Biochemist: Our target is the nucleoid-associated protein HAW60_03650 from Bdellovibrionales.

Its sequence is: MKGSKNMAGGMQQMIKQANQMQNRIKKIQEDLNQKTYSGKSGGEAVCVTVSGEYLISTISIKDELFKDADKEMLQDLITIAANDAIKSAKEDSETQMGQATGGAMPGLF

The starting design, a 72-residue minibinder, is: SMADLSPAQRRRALLIRGVRRFLKEQLREIRAERDRHLAAGEEPPAQVREDIAELERLIRGTAQILRDIFGV

The predicted pose of the binder on its target:
């Protein structure tokens, strides 16, 4: 409406910057949710996949391992493969956040 | 809790919490402006009403992003 006492230009610019930051963060979350990451152990005899939010999607065990492994060995190899997959997911998340938010609007905060 | 988040998740949560705090501060200020007009018997400018609605929408968006980060 009347412009002489209207601070809307500064307010509207700040709203725009906050919206842009929010959208960038939302997109990073959506992109990571669509990726899968694998981890392996026992010379690839065990393979685990996880999402970017660390949900396990699959566990694959080769038949020859299943014949030869005892329960404790199998549990250990699954644990190692799962942690390897999760490490990969965490590293990618850190890389994407660092690339998208480096220098992002620090003056706004 | 923040302790369960990866470093990248924590950075996202901290940034969104800052955006949310800033937006709430701005919303409080512009609602005070609206209320001053109403107390003077004036209709607030249309831009004031529009900015309030936009701030409210953005604040709801920050809540959803935080819920998504914390998995709730």
């Amino acid at each position: 409406m009347k412009g002489s006492k209207n601070m809307a230009g500064g307010m509207q610019q700040m709203i725009k910057q906050a919206n842009q930051m929010q959208n960038r963060i939302k997109k990073i979350q959506e992109d990571l949710n669509q990726k899968t990451y694998s981890g392996k152990s026992g010379g690839e005899a065990v393979c685990v996949t996880v999402s970017g939010e660390y949900l396990i999607s699959t566990i694959s065990i080769k038949d020859e391992l299943f014949k030869d492994a005892d329960k404790e060995m199998l549990q250990d190899l699954i644990t190692i493969a799962a942690n390897d997959a999760i490490k990969s997911a965490k590293e990618d998340s850190e890389t994407q956040m660092g690339q998208a938010t480096g220098g992002a609007m620090p003056g706004l905060f | 809790s923040m302790a369960d988040l990866s470093p990248a998740q924590r950075r996202r949560a901290l940034l969104i919490r800052g955006v949310r705090r800033f937006l709430k501060e701005q919303l409080r200020e512009i609602r005070a402006e609206r209320d001053r007009h109403l107390a003077a018997g004036e209709e607030p400018p249309a831009q004031v009403r529009e900015d309030i609605a936009e701030l409210e929408r953005l604040i709801r968006g920050t809540a959803q992003i935080l819920r998504d980060i914390f998995g709730v």

What is the site like?

Structural biologist: It is mostly helical and rich in methionine. Two binder helices lie against target residues from Met11 to Gln29 and from Ser93 to Phe109. All structures and binding outcomes here are computed predictions, with no experimental measurement behind them.

Biochemist: What does p.Arg12Gln do in the binder's first helix?

Structural biologist: It ranks far better and becomes the baseline. Arginine lies against target Ile25, Gln29 and Met97 and hydrogen-bonds to Ser93. Glutamine instead bonds to the backbone of target Glu94 and meets Met97 and Gly98. The pose shifts, bringing binder Ser6, Ile16 and Val19 to target Glu94, Thr101 and Met21, respectively. The shorter, neutral side chain probably lets the helix settle better.

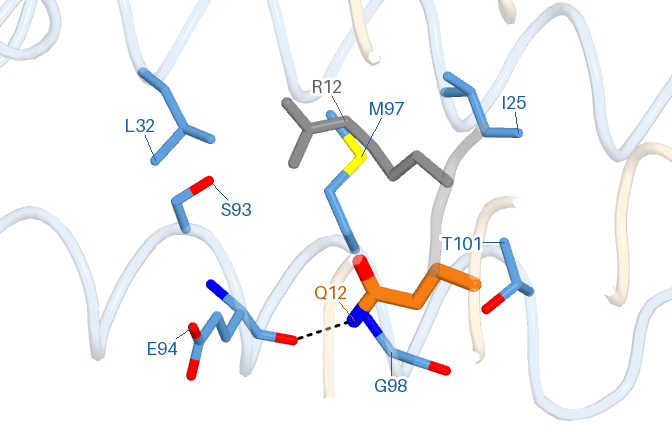
Binder p.Arg12Gln, with the old side chain gray, the new one orange, and target residues including Glu94, Met97 and Gly98 blue. Throughout, dashed lines are the polar contacts of just the one model drawn; the text follows the consensus of the predictions, so the two can differ.

Biochemist: And p.Glu29Asp with p.Leu55Phe, one in each helix?

Structural biologist: The pair is predicted to be harmless, but the baseline stays. Binder residue 29 loses only a faint contact with target Met7. Phenylalanine keeps leucine's contact with target Ile15 and adds Met11, so a larger hydrophobic group seems to fit without evident benefit.

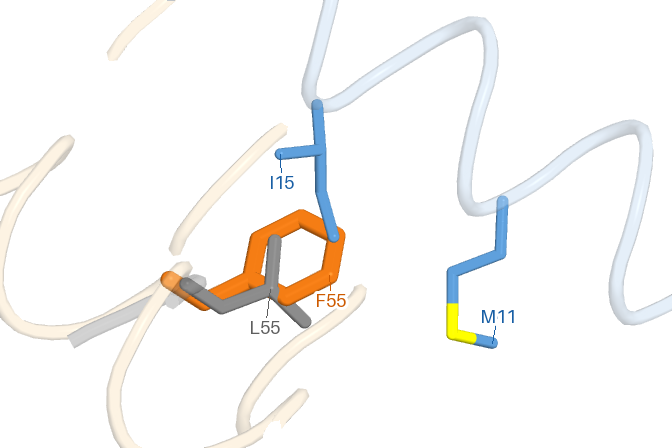
Binder p.Leu55Phe beside target Met11 and Ile15.

Biochemist: What about p.Phe22Ile with p.Ile65Met?

Structural biologist: The ranking hardly moves, and neither is kept. Binder Phe22 reaches target Met14, Met105 and Leu108, whereas isoleucine retains only Leu108, though binder Leu23 picks up target Met14. In the second helix, methionine preserves the contacts with target Gln22 and Ile25.

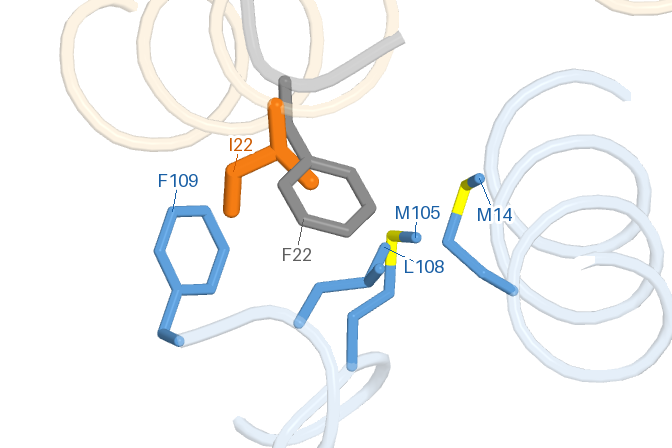
Binder p.Phe22Ile with target Met14, Met105 and Leu108.

Biochemist: How do p.Gln12Phe and p.Asp51His fare?

Structural biologist: This variant ranks worse. Phenylalanine touches target Ile25, Met97, Thr101 and Met105, but cannot hydrogen-bond to the Glu94 backbone. In the second helix, histidine trades aspartate's bond to target Gln12 for contacts with Met11 and Ile15. The added packing apparently fails to repay what is lost, though either mutation could be responsible.

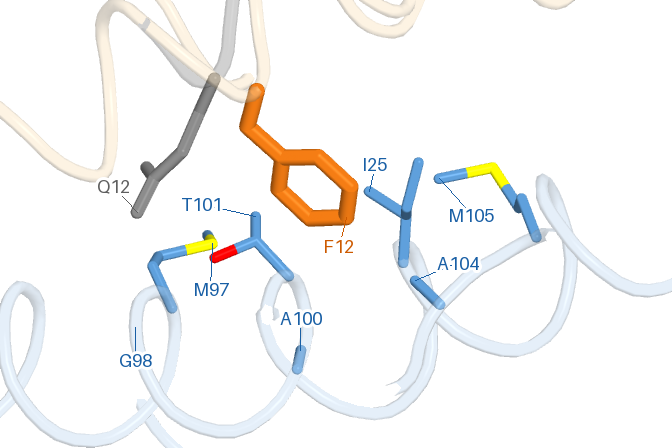
Binder p.Gln12Phe among target Ile25, Met97, Thr101 and Met105.

Biochemist: What if p.Asp51Ile comes alone?

Structural biologist: It ranks about level and is not kept. The bond to target Gln12 gives way to nonpolar contacts with target Ala8 and Ile15. That bond looks replaceable, which points tentatively to binder position 12 as the previous variant's problem.

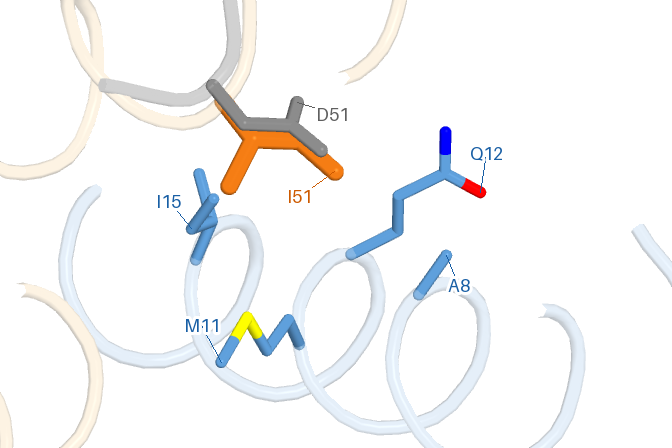
Binder p.Asp51Ile near target Ala8, Gln12 and Ile15.

Biochemist: And p.Thr62Gln with p.Ile65Gln, both in the second helix?

Structural biologist: The modelled interface deteriorates sharply. In the baseline, threonine grazes target Gln22, and isoleucine rests against Gln22 and Ile25. The variant cannot be placed reliably, so its contacts are unknown. Making the hydrophobic position 65 polar is a plausible cause.

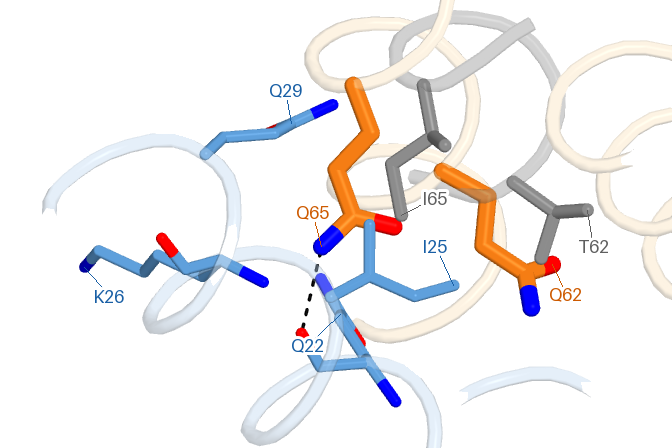
Binder p.Thr62Gln and p.Ile65Gln with target Gln22, Ile25, Lys26 and Gln29.

Biochemist: In the first helix, what about p.Leu15Met with p.Val19Trp?

Structural biologist: Predicted binding is essentially unchanged, so the baseline stands. Methionine meets target Thr101 and Phe109 as leucine does. Tryptophan keeps valine's contacts with target Met21 and Met105 and adds Leu108. The target's loop seems to accommodate bulk without rewarding it.

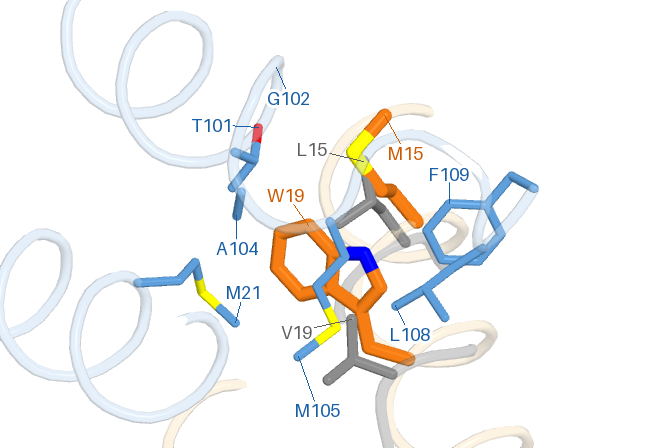
Binder p.Leu15Met and p.Val19Trp with target Met21, Thr101, Met105, Leu108 and Phe109.

Biochemist: What happens with p.Leu55Arg?

Structural biologist: It ranks far worse. Leucine sits against target Ile15, while with arginine no dependable binding arrangement emerges. The likely difficulty is putting a charge against a nonpolar surface that cannot replace the water around it.

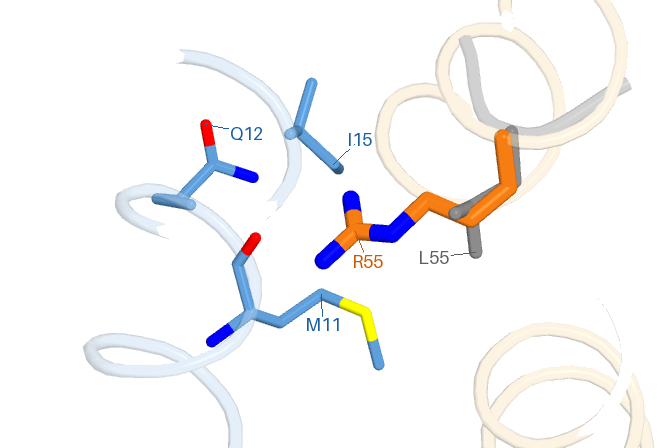
Binder p.Leu55Arg, laid onto the earlier design's pose, beside target Met11, Gln12 and Ile15.

Biochemist: How about p.Ser6Thr, in a loop, with p.Ile69Arg, in the second helix?

Structural biologist: Together they are predicted to be harmful. Threonine keeps serine's hydrogen bond to target Glu94. Arginine keeps isoleucine's contacts with target Gln29 and Met97 and even adds a bond to Ser93. The contacts do not explain the decline.

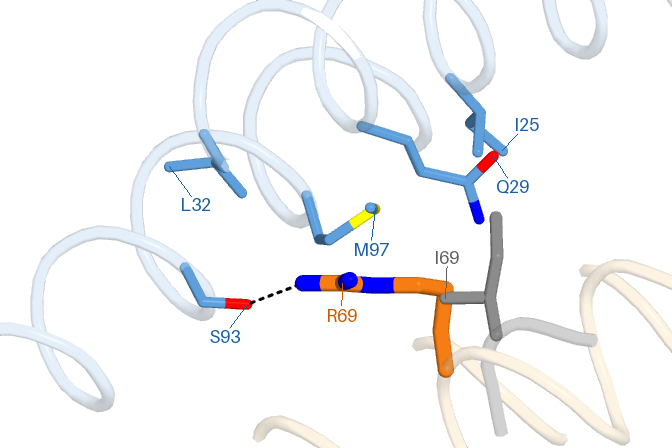
Binder p.Ile69Arg near target Gln29, Ser93 and Met97.

Biochemist: And p.Glu29Val with p.Leu55Asn?

Structural biologist: That variant is predicted to bind more weakly. Binder residue 29 has little contact before or after, while asparagine only skims target Ile15, where leucine sits snugly. Losing that hydrophobic contact is the likelier cause, consistent with the arginine result at position 55.

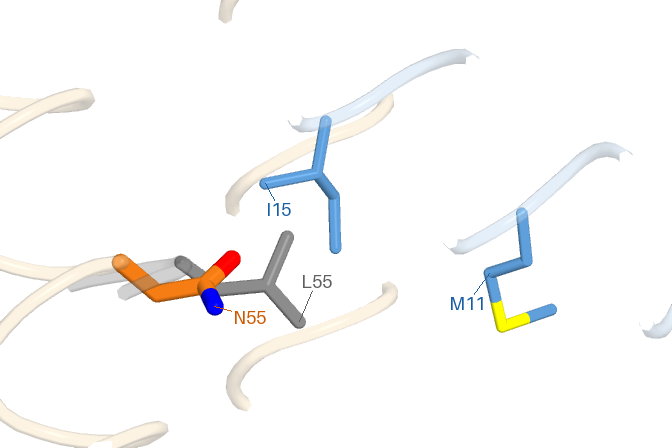
Binder p.Leu55Asn beside target Met11 and Ile15.

Biochemist: What do p.Leu15Ala and p.Phe70Tyr give?

Structural biologist: The variant ranks better, and both mutations join the baseline. Alanine largely withdraws from target Thr101 and Phe109, which leucine contacts. In the second helix, tyrosine brushes target Met97, whereas phenylalanine has no steady partner. These contacts do not account for the gain, and neither mutation can be credited alone.

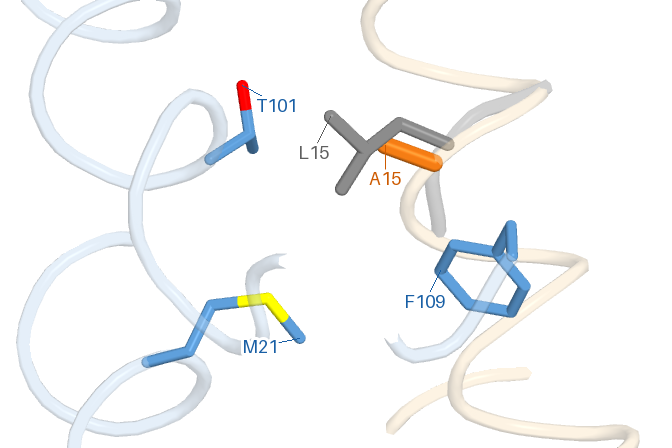
Binder p.Leu15Ala with target Met21, Thr101 and Phe109.

Biochemist: What about p.Leu55Trp with p.Ile65Tyr?

Structural biologist: They are predicted to be very harmful. The baseline's leucine meets target Ile15, and its isoleucine meets target Gln22 and Ile25, but the variant's placement is too uncertain to read. One or both large rings may crowd the target helix, although phenylalanine is tolerated at position 55.

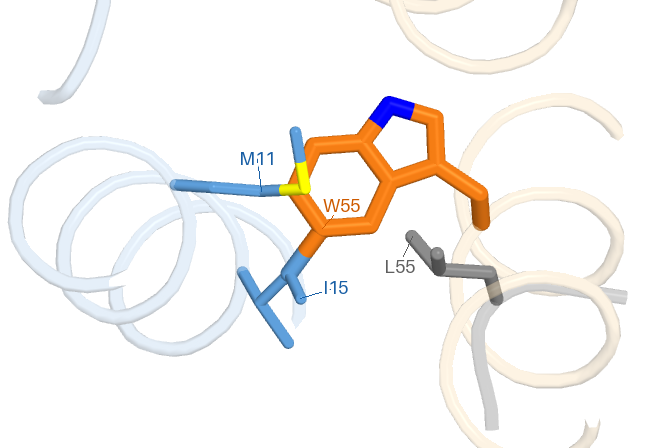
Binder p.Leu55Trp beside target Met11 and Ile15.

Biochemist: And p.Gln12Arg with p.Ile69Arg?

Structural biologist: This pair ranks far worse, with no trustworthy pose. It replaces the glutamine bonded to target Glu94 and the isoleucine against target Gln29 and Met97. Both positions border target Met97, where long, charged side chains may fit poorly.

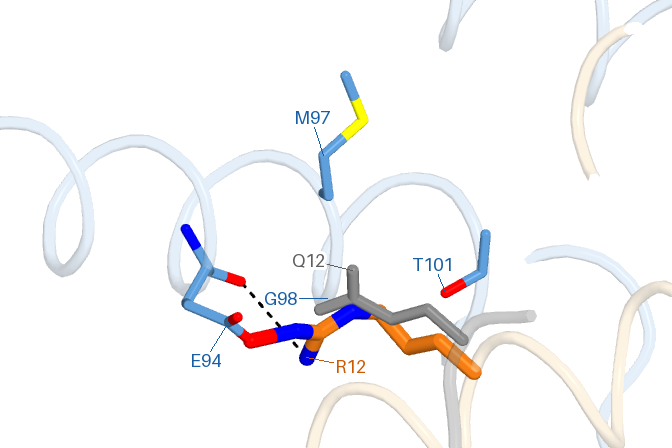
Binder p.Gln12Arg with target Glu94, Met97, Gly98 and Thr101.

Biochemist: How does the first helix take p.Ile16Met with p.Phe22Met?

Structural biologist: The modelled interface holds steady, and neither is carried forward. Binder residue 16 keeps target Met21 and Ile25 but loses Thr101. Binder residue 22 keeps target Met14 and Leu108 but loses Met105. Flexible, nonpolar methionine seems an adequate substitute at both.

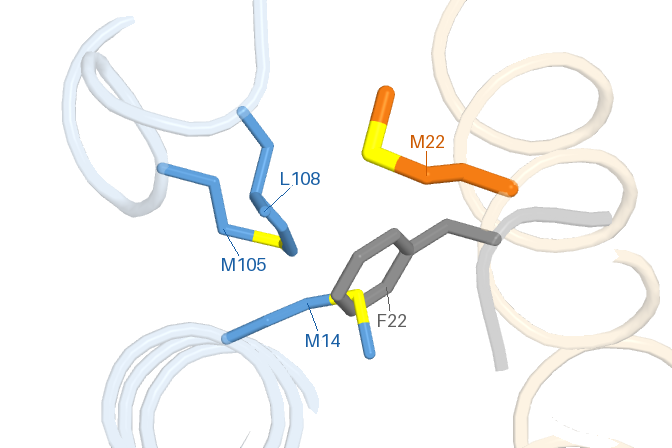
Binder p.Phe22Met with target Met14, Met105 and Leu108.

Biochemist: What follows from p.Gln26Met with p.Thr62Phe?

Structural biologist: The modelled interface improves, making this the baseline. In the first helix, methionine keeps glutamine's contact with target Met11 and adds Met14. In the second, threonine meets only target Gln22, while phenylalanine spans Ala18, Met21 and Gln22. Both plausibly bury more hydrophobic surface, though their shares cannot be separated here.

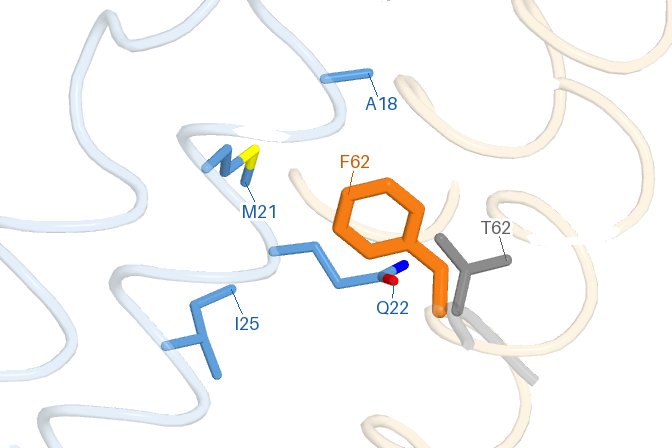
Binder p.Thr62Phe with target Ala18, Met21, Gln22 and Ile25.

Biochemist: And p.Ile65Arg by itself?

Structural biologist: It is predicted to bind far more weakly. Isoleucine's packing against target Gln22 and Ile25 gives way to glancing contacts with Gln22 and Lys26, whose positive charge may repel arginine. Binder Gln12 also loses its bond to target Glu94, so the disturbance reaches the other binder helix.

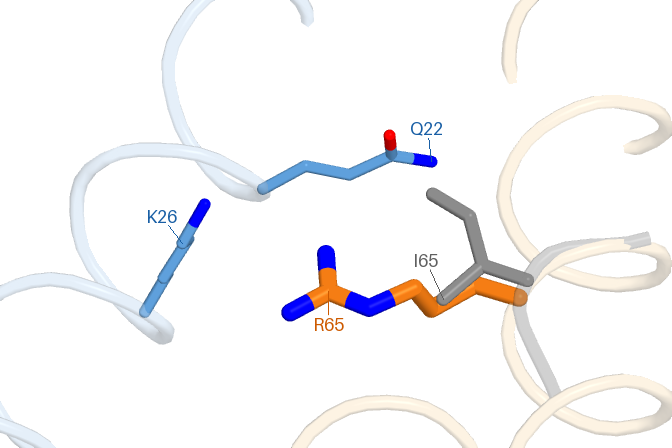
Binder p.Ile65Arg, with the old binder laid onto the new pose, near target Gln22 and Lys26.

Biochemist: What about p.Ile16Leu with p.Leu58Met?

Structural biologist: They rank about the same as the baseline, which stays. Leucine retains isoleucine's contacts with target Ile25 and Thr101. In the second helix, methionine still covers target Ile15, Ala18 and Asn19. Its hydrogen bond to target Gln22 comes from the backbone, which presumably explains why it survives the swap.

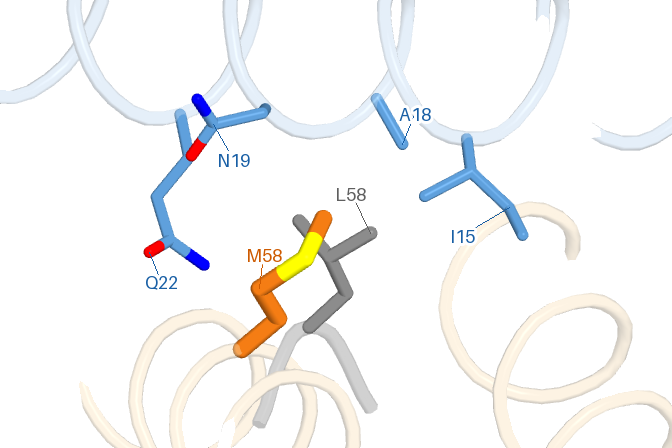
Binder p.Leu58Met with target Ile15, Ala18, Asn19 and Gln22.

Biochemist: And p.Met26Gly?

Structural biologist: It is predicted to be harmless, though it is not adopted. Glycine keeps only traces of methionine's contacts with target Met11 and Met14, but binder Leu55 and Leu23, respectively, pick those up. This hints that binder Phe62 matters more than Met26 in their joint gain.

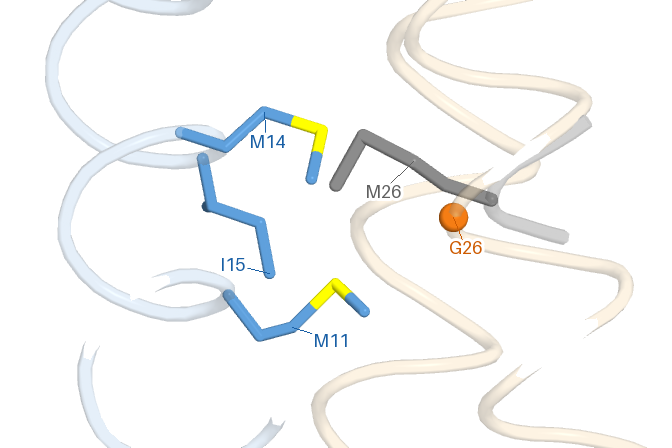
Binder p.Met26Gly near target Met11, Met14 and Ile15.

Biochemist: Which design ranks best overall?

Structural biologist: The one carrying p.Arg12Gln, p.Leu15Ala, p.Gln26Met, p.Thr62Phe and p.Phe70Tyr. It ranks far better than the start, and its interface is predicted with confidence.

Its sequence is: SMADLSPAQRRQALAIRGVRRFLKEMLREIRAERDRHLAAGEEPPAQVREDIAELERLIRGFAQILRDIYGV

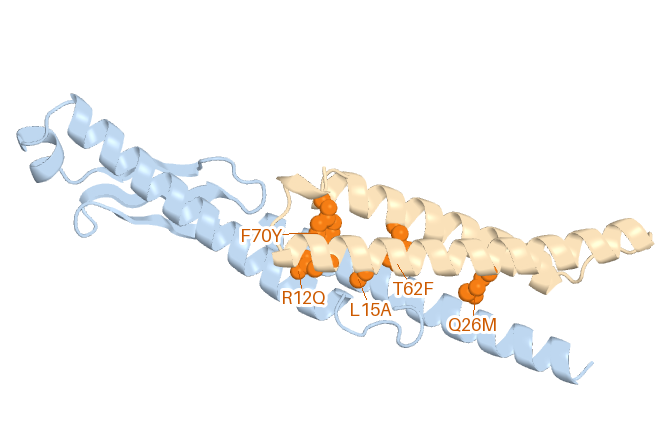
The whole final complex, with the target pale blue, the binder pale orange, and side chains that differ from the start as orange spheres.

Biochemist: So what does this target want from a binder?

Structural biologist: The predictions favor a largely hydrophobic face, with glutamine at binder position 12 to reach the backbone of target Glu94. In the second helix, they favor moderately sized nonpolar residues at position 55, against target Ile15, and at position 65, against target Gln22 and Ile25. Between these, they accept leucine or methionine at 58 and appear to favor phenylalanine at 62.

Binder positions 16, 19 and 22 tolerate other hydrophobic side chains, 15 and 26 can be small, and 51 can do without its hydrogen bond. The predictions argue most clearly against arginine at 12, 55 and 65. Paired mutations also cast doubt on phenylalanine at 12, arginine at 69, amide side chains at 55 or 65, and tryptophan at 55 combined with tyrosine at 65.